Student: The target is a bacterial transcriptional activator domain-containing protein from Gammaproteobacteria.

Target sequence: MFAEHLKALDLARDGQWEASHEIVQAHSDSFSSLIHAYLHRVEGDQSNAAYWYRRADEEVCQLSPEAELLSLYERCAQAGI

Starting nanobody, numbered sequentially along the chain: QVQLVESGGGLVQAGGSLRLSCAASGITFIDYLVGWYRQAPGKERELVAGIIISKDLIYYADSVKGRFTISRDNAKNTVYLQMNSLKPEDTAVYYCAAFNIYIEGLKYWGQGTQVTVSS

Predicted starting complex, target first:
């Protein structure tokens, strides 16, 4: 999943929301759901974002979008433990 | 052999400043997420500030936002943490870590440098 998660994050960073969203909606793992929540938060769909944070078993993120994105890259890099 | 070497820690009075440095050998930081973490006694290690040079992303924890600044000098392969307006609650061991953003599980940690802020 690392390569697909990384690709989704890179697409999100580059403003390619639709392409990033297509990757994460095809998967049901917790980290894909967390990226999915991020995408909806960035677009301003707070209720959909809350649904996906809950699916990821996470609290709704309160960081700026830039800070959340870096934290997602950090978690992606550490997920292989 | 890869090494991350932190420096710049010490004892400082509240309101003071310190600048931490993390110098790398054996890798170049450009392919890494470089983070400053801290761990106070009895607390979990927390990410304080981070930078992904190749993606132009920077993170600060809310507790340090506006007081701490992460920066880099690519020619020296070094990342810095400028810590201003220090508070006693900033007292911790500060660690530099580098996580490869293209190769899963490729990560390095420094030995840590003590920062102590007296009231």
């Amino acid at each position: 999943m690392f390569a697909e998660h990384l690709k989704a994050l890179d697409l999100a960073r580059d403003g390619q929301w639709e392409a990033s969203h297509e990757i994460v909606q095809a998967h049901s793992d917790s980290f894909s759901s967390l990226i999915h929540a991020y995408l909806h938060r960035v677009e301003g769909d707070q209720s959909n974002a809350a649904y996906w944070y809950r699916r990821a078993d996470e609290e709704v993120c309160q960081l700026s979008p830039e800070a959340e994105l870096l934290s997602l890259y950090e978690r992606c890099a550490q997920a292989g433990i | 052999q890869v090494q991350l070497v932190e420096s710049g820690g010490g004892l400082v009075q509240a309101g003071g400043s310190l600048r931490l440095s993390c110098a790398a050998s054996g890798i170049t930081f450009i392919d890494y997420l470089v983070g400053w973490y801290r761990q106070a006694p009895g607390k979990e290690r927390e990410l304080v500030a981070g930078i992904i040079i190749s993606k132009d992303l920077i993170y600060y924890a809310d507790s340090v936002k506006g007081r701490f600044t992460i920066s880099r000098d690519n020619a020296k392969n070094t990342v810095y943490l400028q810590m201003n307006s220090l508070k006693p609650e900033d007292t911790a061991v500060y660690y530099c870590a580098a996580f490869n953003i293209y190769i899963e599980g490729l990560k390095y940690w420094g030995q840590g440098t003590q920062v102590t802020v007296s009231s």

All structures and binding effects here are computed by a model, not measured.

What does E104P, in the binder's CDR3, do?

Tutor: Predicted binding is essentially unchanged. Proline lies against the target's F2 and G80 just as glutamate does, so the charge seems dispensable. The starting design stays.

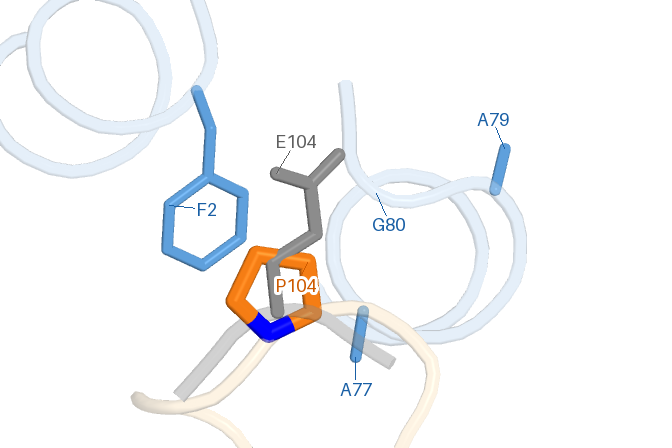
E104P is shown near F2, A77, A79 and G80, with the old side chain gray, the new one orange and target residues blue. These views use one predicted model apiece and draw its polar contacts as dashes; only those that persist from model to model count as bonds in the text.

Student: What about G50E, in CDR2?

Tutor: This mutant ranks far worse and is dropped. Glycine only grazes the target's L70, and with glutamate the model cannot place the binder reliably. There may be no room for a side chain here.

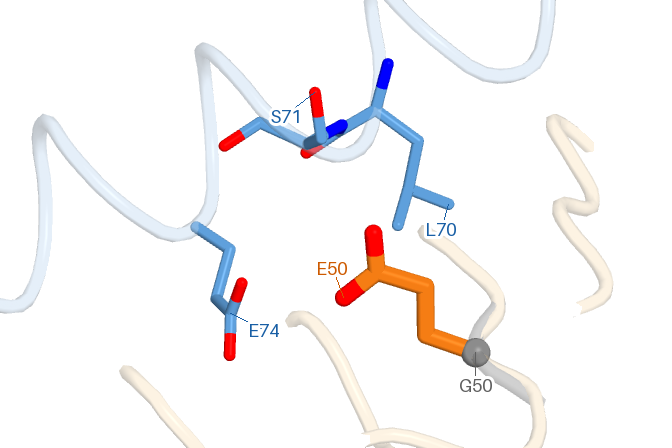
G50E is overlaid on the earlier pose, beside target L70, S71 and E74.

Student: And K107L, in CDR3?

Tutor: It is a better predicted binder and becomes the best design so far. Both side chains rest against the target's I81, a nonpolar neighbor that may favor losing the lysine's charge.

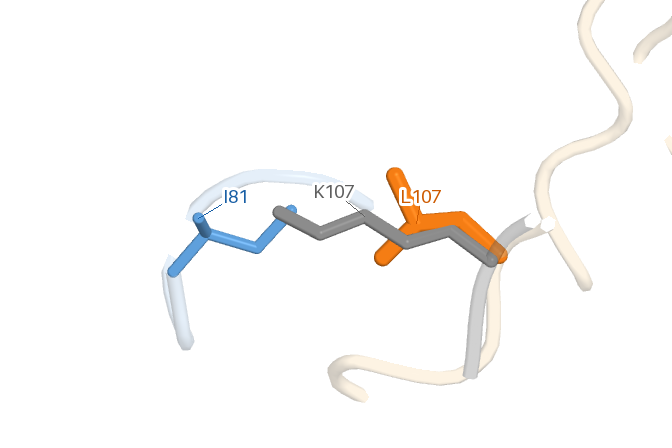
K107L is shown with target I81.

Student: With that kept, how does N100D in CDR3 fare?

Tutor: It comes out ahead in the prediction and is kept too. Asparagine brushes the target's A77, while aspartate has no lasting contact. Elsewhere, binder F99 gains contact with A77, and binder K55 stops leaning on target R13. Any benefit seems indirect.

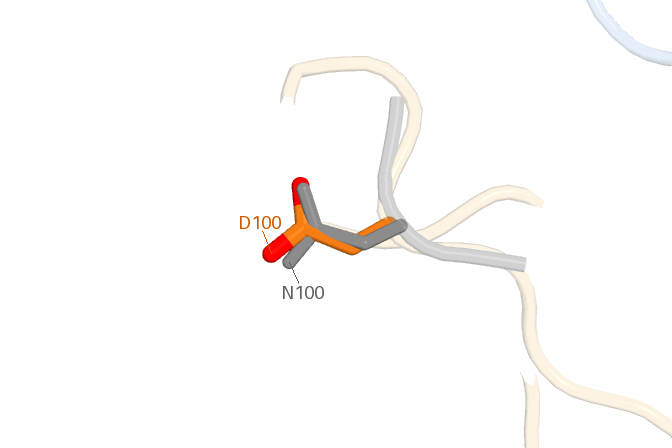
N100D is shown with no target residue close enough to draw.

Student: What happens with Y102G, in the same loop?

Tutor: Predicted binding is greatly reduced, so tyrosine stays. Its ring sits against the target's L6, and the glycine mutant has no dependable binding mode. Removing the ring probably costs that packing and may loosen the loop.

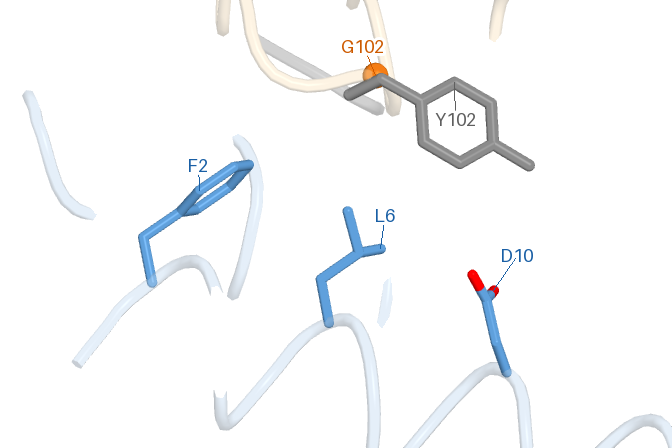
Y102G is overlaid on the earlier pose, near target F2, L6 and D10.

Student: And F99L, also in CDR3?

Tutor: It ranks better and is carried forward. Leucine keeps phenylalanine's contacts with the target's A77 and Q78 and adds E74. The binder's framework Y37 gains a hydrogen bond to Q78, and its K55 leans on target R13 again. The smaller side chain may let this helix settle more snugly.

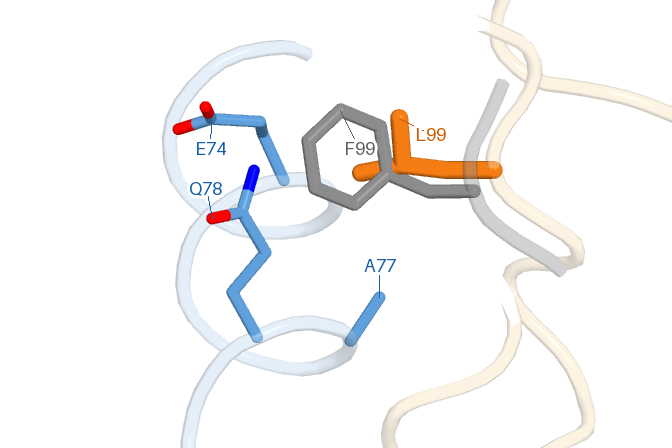
F99L is shown with target E74, A77 and Q78.

Student: What does D56F do in CDR2?

Tutor: The mutant ranks about the same and is not kept. Either residue only skims the target's R13, and phenylalanine also skims E66. Binder I58 gains a backbone hydrogen bond to E66, without evident benefit. Position 56 looks peripheral.

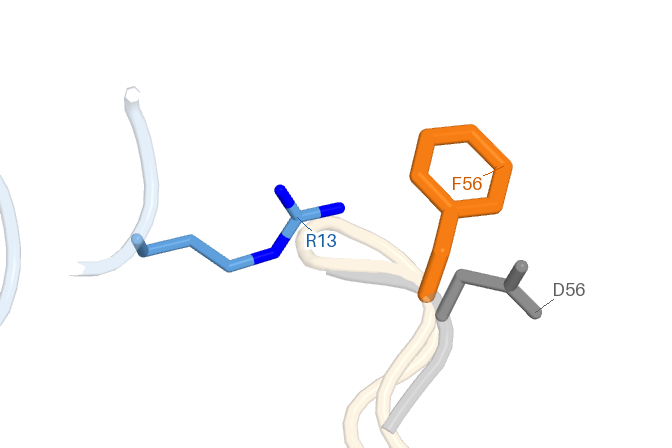
D56F is shown beside target R13.

Student: Suppose I52Y in CDR2 comes together with D100M in CDR3?

Tutor: The pair comes out far behind in the prediction and is discarded. I52 nestles against the target's L70 and Y73, while D100 hardly reaches A77. The mutant cannot be placed with confidence. Tyrosine may crowd the helix, but the two mutations' effects cannot be separated.

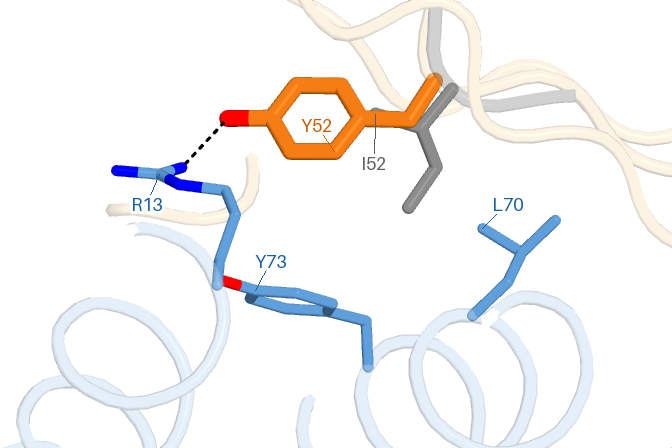
I52Y is shown with target R13, L70 and Y73.

Student: Back in CDR2, what about G50L?

Tutor: It is a far poorer predicted binder, so glycine remains. In place of glycine's light touch on target L70, there is no reliable complex. With both a charged and a nonpolar replacement faring badly, size is the likely problem.

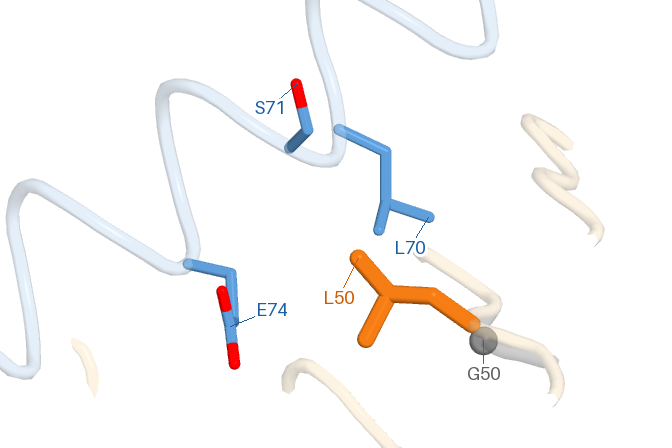
G50L is overlaid on the earlier pose, beside target L70, S71 and E74.

Student: How about G50K, K55R and L57Q in CDR2, plus D100E in CDR3?

Tutor: This mutant ranks far worse, and none of it is kept. In the best design so far, K55 forms a salt bridge with target D10 and a backbone hydrogen bond with R13, while L57 lies among target R13, E66, L69, L70 and Y73. D100 is marginal. The model finds no convincing arrangement for the mutant. Filling position 50 could be enough to explain that, though a polar residue at 57 may also hurt.

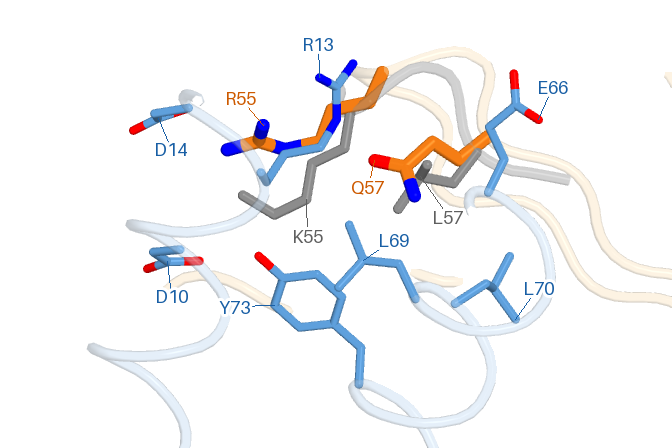
L57Q and K55R are overlaid on the earlier pose, with target residues including D10, R13, L70 and Y73.

Student: What does L99R do in CDR3?

Tutor: Predicted binding falls sharply, and leucine stays. It fits against the target's E74, A77 and Q78, whereas the arginine mutant has no trustworthy placement. Although E74 offers an opposite charge, a long, charged side chain probably fits this spot poorly.

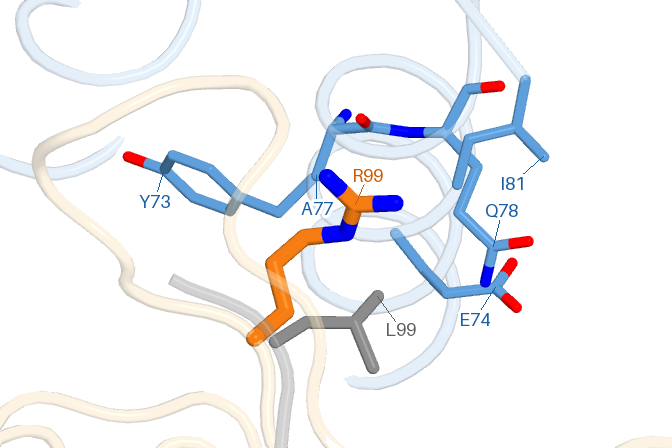
L99R is overlaid on the earlier pose, with target residues including E74, A77 and Q78.

Student: And I52Y and Y59F in CDR2, with L99H and G105F in CDR3?

Tutor: Together they rank far worse and are set aside. Beforehand, I52 and Y59 both meet target L70, L99 meets A77, and G105 makes a backbone-to-backbone hydrogen bond with A77. Afterward, the binder's position is uncertain. No single mutation can be blamed, although I52Y has now appeared in two heavy losses.

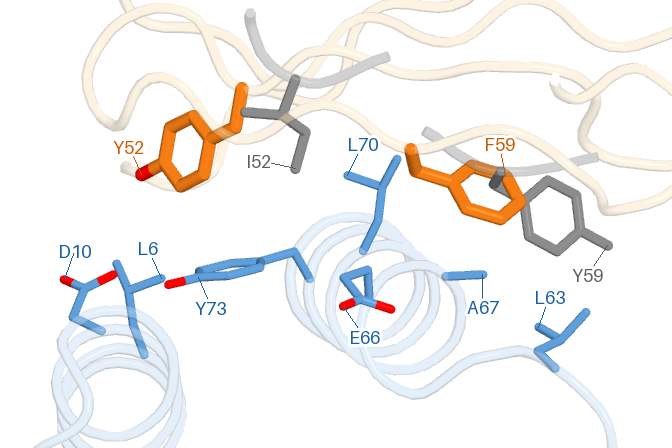
Y59F and I52Y are shown with target residues including L63, A67, L70 and Y73.

Student: What about L57Y alone, in CDR2?

Tutor: It comes out far behind in the prediction, so L57 is retained. Leucine tucks between the target's R13, E66, L69, L70 and Y73, and tyrosine yields no credible complex. That niche may be too tight for a long, rigid ring.

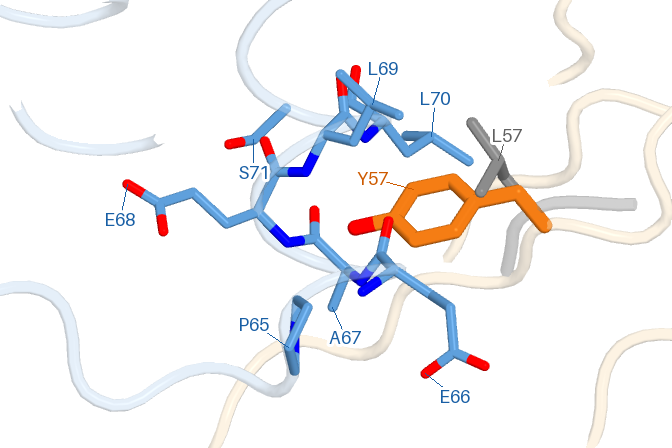
L57Y is overlaid on the earlier pose, along target P65 to S71.

Student: What if E104P returns, paired with L107S in CDR3?

Tutor: Predicted binding is improved, making this the best design so far. Proline keeps contact with target F2 but loses glutamate's packing and hydrogen bond at G80, and serine gives up target I81. The binder's Y37, L99 and I101 also lose contacts with Q78, E74 and Y73, respectively. These losses don't explain the gain. E104P was neutral in an earlier background, which hints at L107S or the combination, and suggests that position 107 need not be hydrophobic.

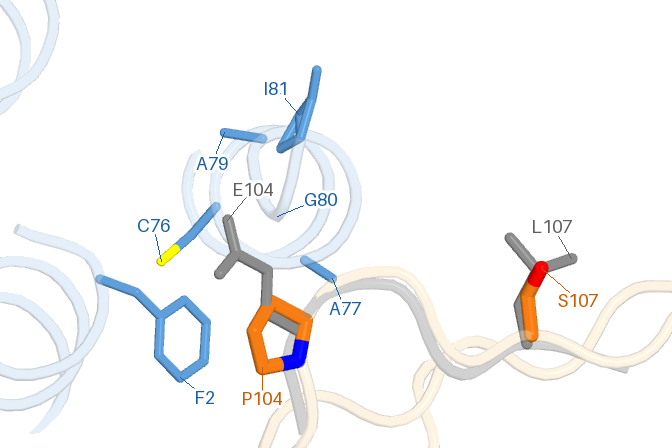
E104P and L107S are shown with target residues including F2, G80 and I81.

Student: How do I52L, K55L and D56K in CDR2 fare with Y102M in CDR3?

Tutor: They make a poorer predicted binder and are not adopted. L52 keeps target Y73 but loses L70. L55 lies against R13 and Y73 but cannot form the salt bridge to D10. K56 has no stable partner, and M102 only grazes target F2 and L6. Some contacts return elsewhere, but these losses plausibly outweigh them, in unknown shares.

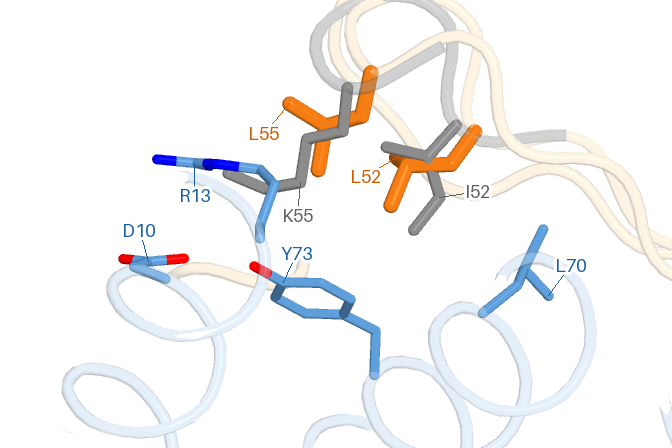
K55L and I52L are shown with target D10, R13, L70 and Y73.

Student: And F29L, in CDR1?

Tutor: Predicted binding is about unchanged, and F29 stays. Neither residue holds a contact with the target. Binder I101 regains target Y73, with no clear effect on the ranking.

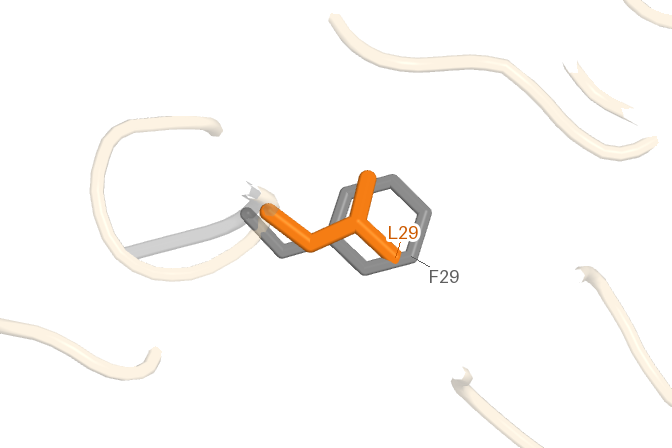
F29L is shown with no target residue near enough to draw.

Student: What about I30Y and Y32K in CDR1, with D100V and G105T in CDR3?

Tutor: This mutant ranks better, and all four mutations are kept. Positions 30 and 32 have no persistent target contact before or after, and valine loses aspartate's faint touch on target A77. T105 preserves the backbone hydrogen bond to A77. Meanwhile, binder Y37 regains its hydrogen bond to Q78, L99 regains E74, and I101 regains Y73. The loops may be better seated, but no one mutation can take the credit.

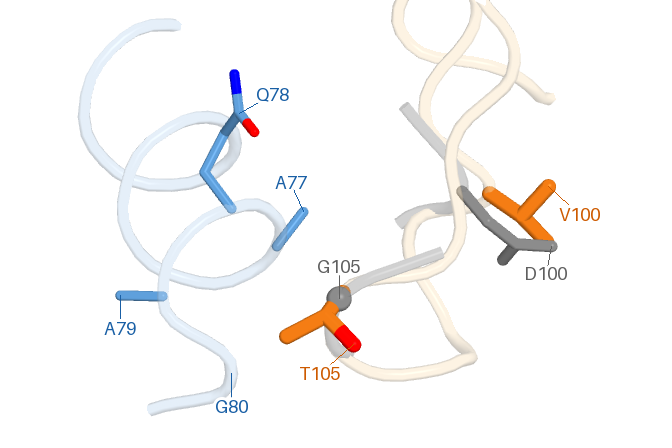
G105T and D100V are shown with target A77, Q78, A79 and G80.

Student: What does Y59S do in CDR2?

Tutor: It greatly reduces predicted binding and is rejected. Tyrosine spans the target's L63, A67, L70 and S71, while serine reaches only A67 and L70. Both have a hydroxyl, so the ring's broad surface is probably what matters.

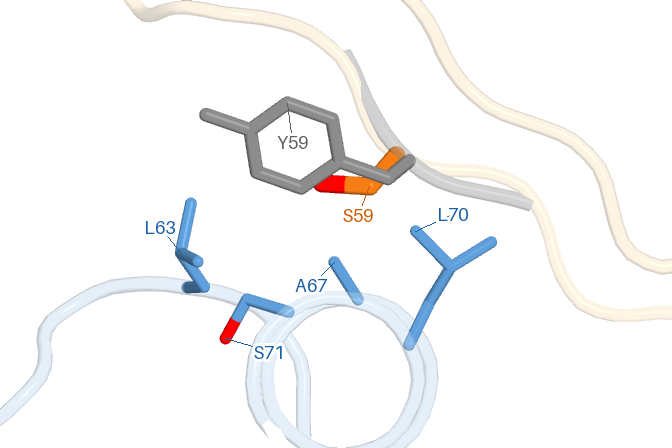
Y59S is shown with target L63, A67, L70 and S71.

Student: And D56E in CDR2 with Y102P in CDR3?

Tutor: The pair ranks far worse and is dropped. D56 merely brushes target R13, but Y102 rests on L6 and now donates or shares a hydrogen bond with D10. The mutant has no well-defined placement. Given Y102G, losing the tyrosine is the likelier cause, though it is not isolated here.

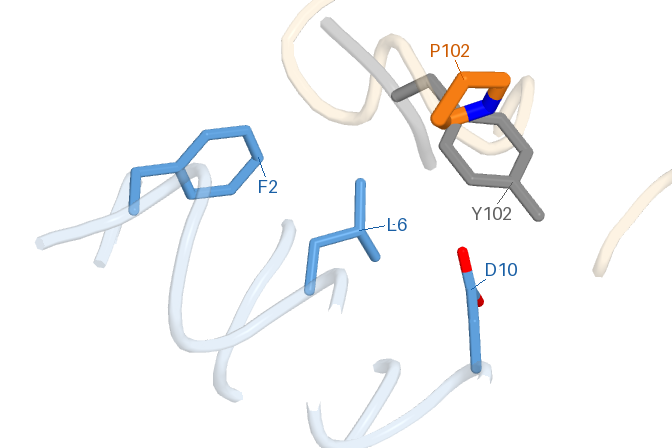
Y102P is shown with target F2, L6 and D10.

Student: Which design is best overall?

Tutor: The one carrying I30Y, Y32K, F99L, N100V, E104P, G105T and K107S relative to the start. It is a far better predicted binder than the starting design, and its interface is modelled with confidence.

Final sequence: QVQLVESGGGLVQAGGSLRLSCAASGITFYDKLVGWYRQAPGKERELVAGIIISKDLIYYADSVKGRFTISRDNAKNTVYLQMNSLKPEDTAVYYCAALVIYIPTLSYWGQGTQVTVSS

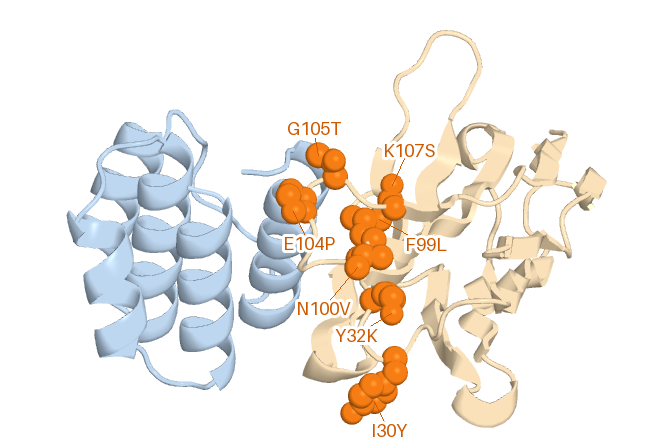
The final complex is shown with the target pale blue, the binder pale orange and side chains that differ from the start as orange spheres.

Student: So what does this target want from a binder?

Tutor: The predictions favor close, largely nonpolar packing along the target helix from E66 to Q78. The binder's L33, I52 and L57 gather around L70 and Y73, with a broad aromatic ring at 59 beside them. Leucine at 99 covers E74, A77 and Q78, and is preferred to phenylalanine or arginine. The framework joins in, with L47 against E74 and Y37 hydrogen bonding to E74 and Q78.

On the target's N-terminal helix, the favored design uses lysine at 55 for a salt bridge to D10, tyrosine at 102 for L6 and D10, and proline at 104 against F2. Binder I101 adds packing on Y73, and position 105 bonds to A77 through its backbone, as either glycine or threonine.

The predictions argue against putting a sizable side chain at 50, a tyrosine at 57 or an arginine at 99, and against stripping the ring from 59 or 102. Tyrosine at 52 is suspect, though it appears only in combinations. There is more freedom at 29, 30, 32, 56, 100, 104 and 107, where predicted gains can arise without any new direct contact.